# Reading a minibinder interface, edit by edit

The target is a bacterial Ig-like domain-containing protein from Actinoplanes.

Target sequence: MPAPTLSITKAPKSKAKVKGTVKVAVQASGIARVELLTNGKVIAKDTTSAYLLSVNPTKQPKTMKVRIRAYDKLGNVAYTGTRTWYRG

Starting binder: SVRRMRKIVETIRDHADALSDEIEAEKDRIQLRLNRLKQQGQEGEESRRLERDEARLSSRYNIVANFMQFLSDIYDALEKLEAELGGEGEDQ

Computed backbone of the complex, before any changes:
């Protein structure tokens, strides 16, 4: 079975300084669940198409290593690359 | 100058970030191999060794994360000081 595919379609660039709630838009195919991880911990999930996840920087460390993890129904996993955001 | 010190801190932080990415990638490779061993019913001495390796990498990942937090605190303090000293971009 092929692994799911995914990409981030809208989010701040890596090394950005962020202050308010950040929206992360994700495009994915063959997917049952999308998760947003910060510093290795899941902080948001979305199981519906048109995946949109949020990060509130005030609830996070000053350094946020962010990536998206996706699962299909069979448990196959894929990741995006990691971006680093600094809380402004 | 305060501006130069801030830029040096930023550079060090960028290097720490790259190291963090490398540690993350190695942890991902270990987890993939562990998953394959579990899937194949071949858990044993190799899987225990890989789990120990992953734990060491996780410790290093956290150390680097703490270092990056420290550097960000310094960066923010220098940025604030730079603004208080005039905000004109001149060296001091």
């Amino acid at each position: 079975m092929p692994a799911p595919t995914l990409s981030i379609t809208k989010a701040p660039k890596s090394k950005a300084k962020v202050k308010g709630t950040v929206k992360v838009a994700v495009q994915a195919s063959g997917i049952a669940r999308v998760e947003l991880l910060t510093n290795g911990k899941v902080i948001a999930k979305d199981t519906t198409s048109a995946y949109l996840l949020s990060v509130n920087p005030t609830k996070q460390p000053k350094t946020m290593k962010v990536r998206i993890r996706a699962y299909d129904k069979l448990g196959n996993v894929a990741y995006t690359g990691t971006r680093t955001w600094y809380r402004g | 100058s305060v501006r130069r010190m801030r830029k040096i801190v930023e550079t060090i932080r960028d290097h720490a970030d790259a190291l963090s990415d490398e540690i993350e990638a190695e942890k991902d490779r270990i987890q993939l191999r562990l998953n394959r061993l579990k899937q194949q019913g071949q858990e044993g001495e190799e899987s225990r060794r890989l789990e120990r390796d992953e734990a060491r990498l996780s410790s290093r990942y956290n150390i680097v994360a703490n270092f990056m937090q420290f550097l960000s605190d310094i960066y923010d303090a220098l940025e604030k000081l730079e603004a208080e000293l005039g905000g004109e971009g001149e060296d001091q």

All structures and binding outcomes here are computed predictions, and none has been measured.

## Around target R67 and K62

What does E24D do to the starting design, our first template? Binder E24, on helix 1, packs and forms a salt bridge with target R67 and hydrogen-bonds to T82. Predicted binding is greatly reduced. No reliable pose emerges, perhaps because aspartate keeps the charge but lacks the reach.

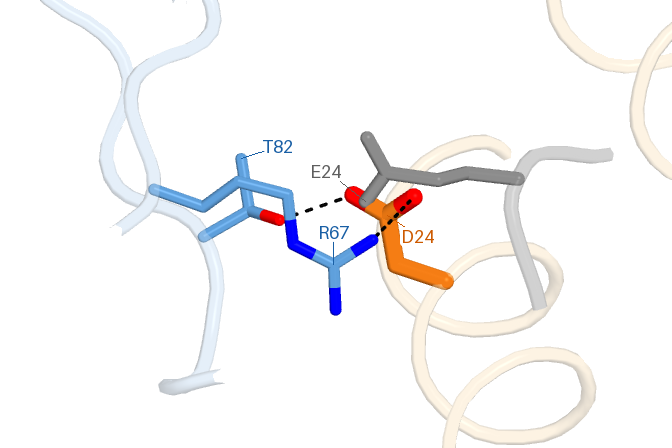
E24D beside target R67 and T82, with the old side chain gray, the new one orange and target residues blue. Throughout, dashed lines are the polar contacts of just the one model drawn; the text counts only contacts that most of the models share.

How does S72V fare on helix 2, where the serine rests against target K62? It sharply reduces predicted binding. The binder cannot be placed with confidence; a branched, nonpolar side chain may fit poorly here.

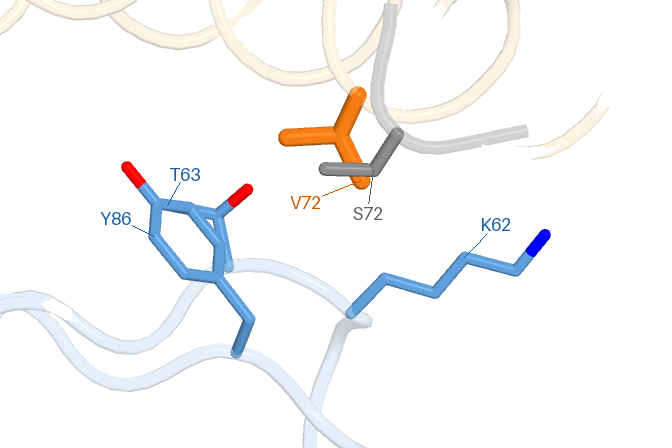
S72V with target K62, T63 and Y86.

What about E24N/Y61W/Q69R? Besides E24's contacts, this affects binder Y61, which lies against target N39, and Q69, which packs on target K62 and hydrogen-bonds to its backbone. Predicted binding is greatly reduced, again without a dependable pose. Removing an acid and adding an arginine may suit this lysine- and arginine-rich surface badly, though no edit is isolated.

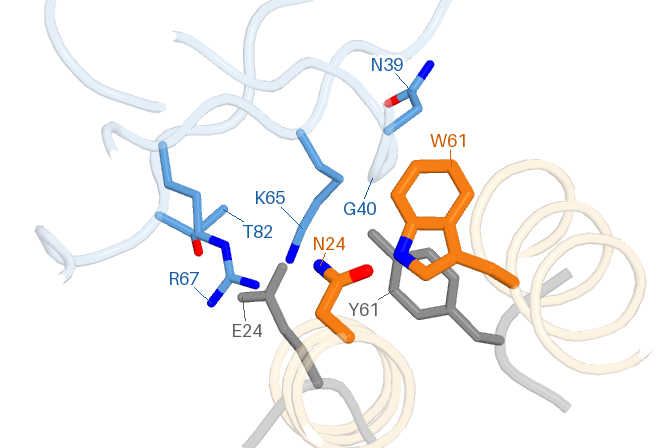
Y61W and E24N with target N39, G40, K65, R67 and T82.

## Around target N39, T63 and K65

What happens when Y61F removes the hydroxyl from the ring touching target N39? Predicted binding is reduced. The ring now lies on target K65, which gains a hydrogen bond from binder S20. Contact with N39 may be worth more than its replacement.

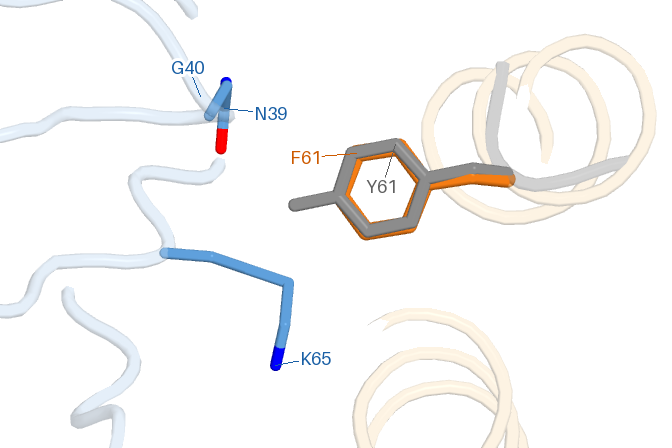
Y61F with target N39, G40 and K65.

How does E24L/Q69D/D76E compare? Binder E24 holds target R67 and T82, Q69 holds K62, and D76 forms salt bridges with K17 and K62. The result is reduced predicted binding. Binder D69 hydrogen-bonds to target T63, but L24 shifts to K65 and E76 only grazes R87. The lost salt bridges plausibly outweigh the gains.

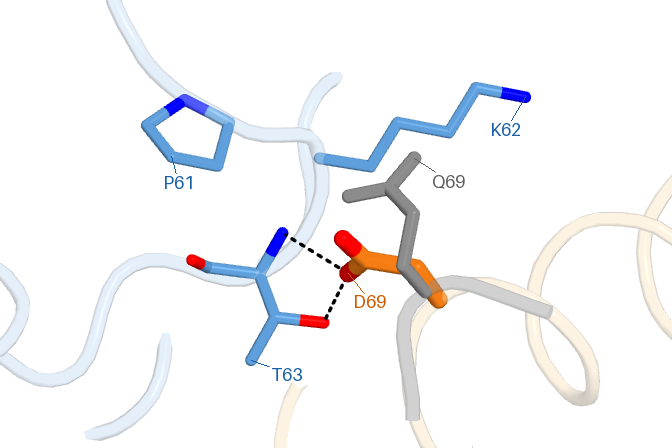
Q69D with target P61, K62 and T63.

What follows from D17N/Q69R/D73N? Binder D17 pairs with target K65 and hydrogen-bonds to T84, while Q69 bonds to K62's backbone and D73 pairs with its charge. Predicted binding is reduced. Binder N17 still hydrogen-bonds to both partners, but R69 and N73 merely rest on K62. Losing two salt bridges while adding positive charge is a likely cause.

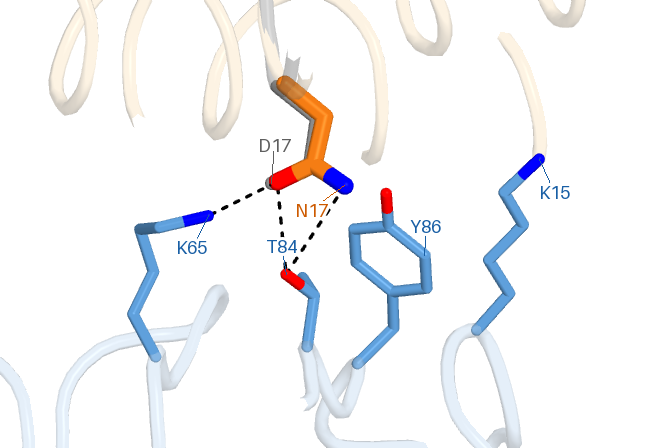
D17N with target K15, K65, T84 and Y86.

## Along the binder's helices

Does Q39N matter, at a helix 1 position with no lasting target contact? Predicted binding is essentially unchanged. The asparagine finds no partner either, which probably explains the indifference.

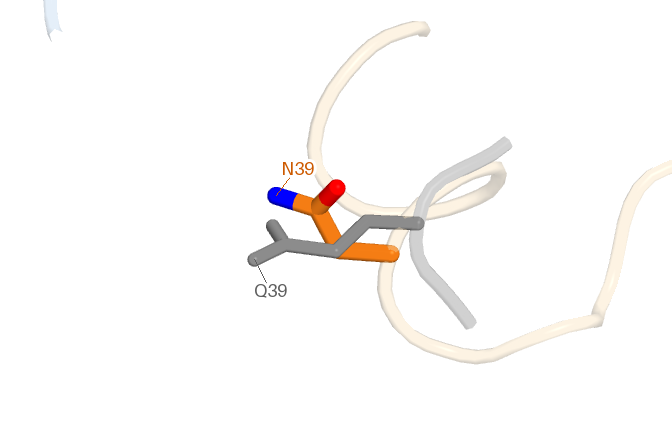
Q39N, with no target residue near enough to draw.

And R56A, which replaces a helix 2 arginine that also lacks a steady partner? This leaves predicted binding about the same. Alanine stays clear of the target too, so this charge seems dispensable. Neither edit is kept.

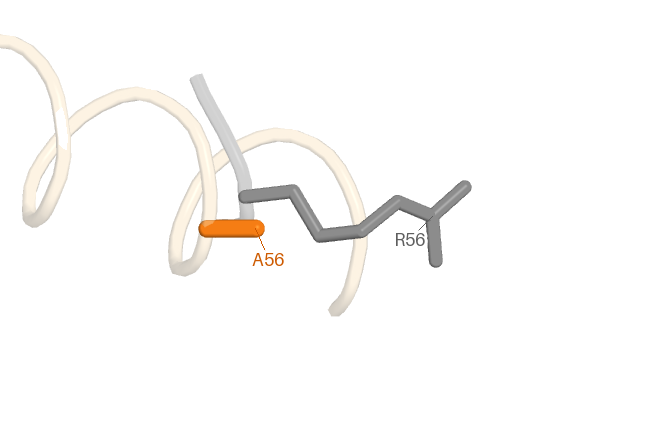
R56A, with no target residue within drawing range.

What does D76W do in place of the acid bridging target K17 and K62? Predicted binding is greatly reduced. Tryptophan settles against target K17 and Y86, while binder S72 comes off K62 and Q69 loses its backbone bond there. The bulky ring apparently sacrifices charge pairing and shifts the helix.

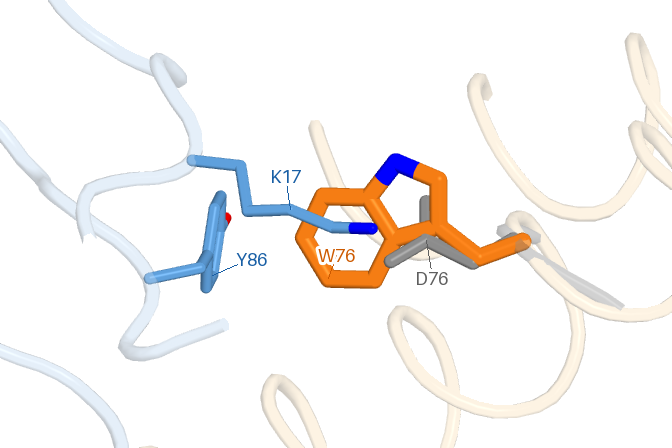
D76W with target K17 and Y86, the old binder overlaid on the new pose.

## The target's P61 to K65 stretch

How does D21N/Y61W/Q69E fare? Binder D21 forms a salt bridge with target K65, Y61 touches N39, and Q69 bonds to K62's backbone. Predicted binding is improved, and this variant becomes the template. Binder N21 and S20 hydrogen-bond to K65, and W61 spans target N39 and K65. Binder E69 packs on target P61 and K62 and bonds to the backbone of K62 and T63. The broader ring and the new acid may both help, but this variant cannot separate them.

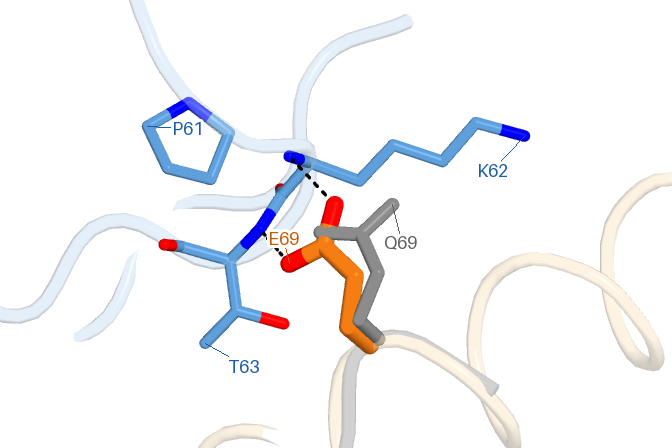
Q69E with target P61, K62 and T63.

What about A65V, at a helix 2 alanine with no consistent target contact? It improves predicted binding and joins the template. The valine packs against target K65, binder M68 and E69 gain hydrogen bonds to T63, and D76 packs on K62. Valine probably fills a gap beside the lysine's hydrocarbon stem, steadying the helix.

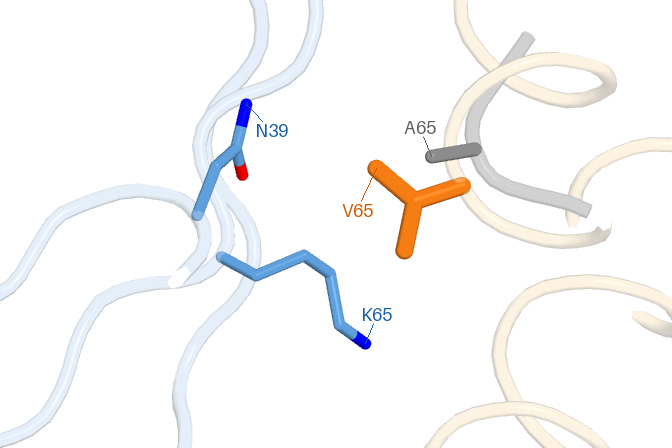
A65V with target N39 and K65.

What happens if E69Q restores glutamine where glutamate engages target P61, K62 and T63? Predicted binding is reduced. Glutamine only brushes those residues, and binder S72 and D76 stop packing on K62. Since the two side chains are similar in size, the carboxylate seems to matter, likely by accepting hydrogen bonds near a positive lysine.

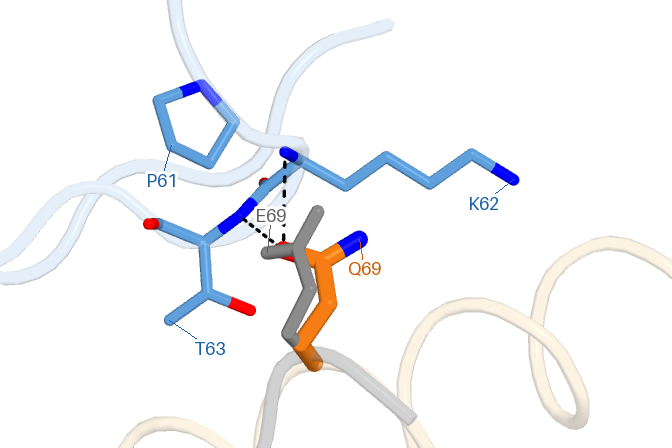
E69Q with target P61, K62 and T63.

How does E69D compare at those same three target residues? Predicted binding is roughly unchanged, and the template keeps E69. Aspartate gives up P61 and K62 but still hydrogen-bonds to T63's backbone and side chain. Neighboring contacts rearrange, with binder D76 regaining target K17. An acid that holds T63 appears sufficient here.

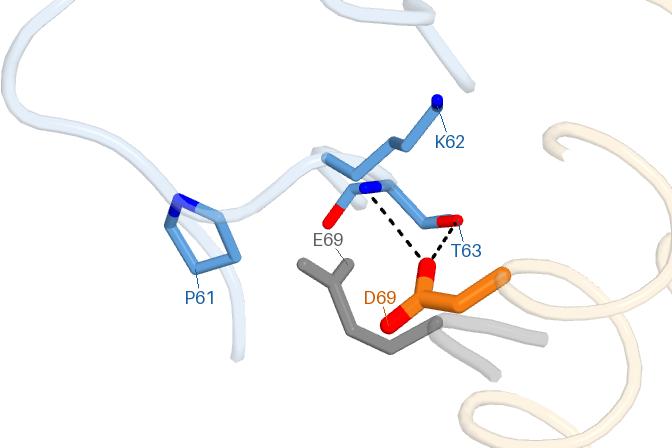
E69D with target P61, K62 and T63.

## Around target Y86, K17 and K62

What comes of R13M/E22L/D73N? Binder R13 packs and hydrogen-bonds with target Y86, E22 has no steady partner, and D73 forms a salt bridge with K62. Predicted binding is reduced. Binder M13 keeps only the packing, L22 stays out of contact, and N73 hydrogen-bonds to K62. Weaker polar interactions at either site could be responsible.

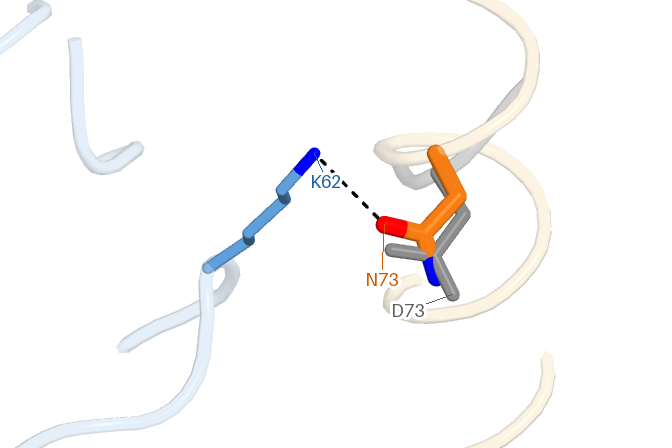
D73N with target K62.

What about S20Y/E69Q/E79A? Binder S20 hydrogen-bonds to target K65, E69 holds P61 through T63, and E79 pairs with K17. Here predicted binding is greatly reduced. Binder Q69 retains only backbone bonds, and A79 loses its partner. Binder Y20 lies on K65 while W61 leaves both K65 and N39, suggesting crowding on top of the loss of two acids.

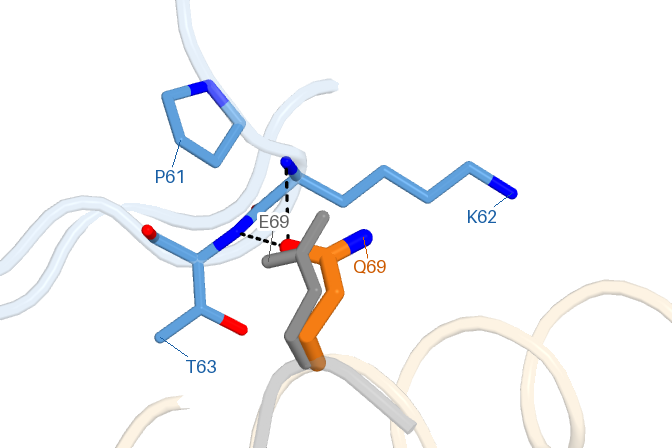
E69Q with target P61, K62 and T63.

How does S72V fare in this template, where serine touches target K62 and hydrogen-bonds to T63? Once more, predicted binding is greatly reduced. Valine sits against target Y86 instead, while binder V65 leaves K65 and E69 leaves P61. Both tests suggest this spot needs a small, polar residue.

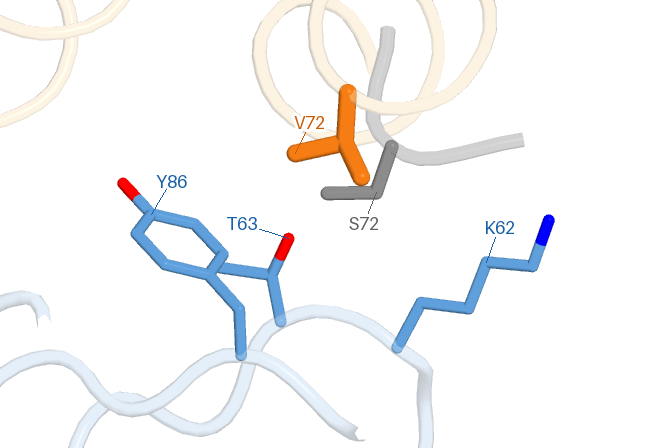
S72V with target K62, T63 and Y86.

## What the target wants

The best design carries D21N/Y61W/A65V/Q69E. Its predicted binding is greatly improved over the start, and its interface is modelled with confidence.

Final binder: SVRRMRKIVETIRDHADALSNEIEAEKDRIQLRLNRLKQQGQEGEESRRLERDEARLSSRWNIVVNFMEFLSDIYDALEKLEAELGGEGEDQ

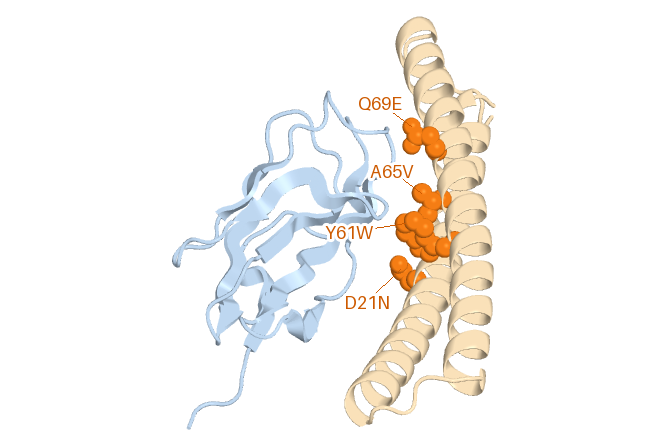
The final complex, with the target pale blue, the binder pale orange and the changed side chains as orange spheres.

The predictions favor a binder that meets this positive surface with well-placed acids. On helix 1, that means a full-length glutamate at 24 for target R67 and T82. On helix 2, it means glutamate or aspartate at 69 for target T63, and aspartate at 76 for K62. Binder D17, D73 and E79, which pair with target lysines, and R13, against Y86, also look worth keeping, though they were changed only alongside other edits.

Around target K65, the favored arrangement is packing from binder V65 and W61, with hydrogen bonds from S20 and N21; only the valine's benefit was isolated. Binder position 72 favors serine, while 39 and 56 tolerate the edits tried. The predictions argue against shortening E24, neutralizing E69, and placing phenylalanine at 61, valine at 72 or tryptophan at 76.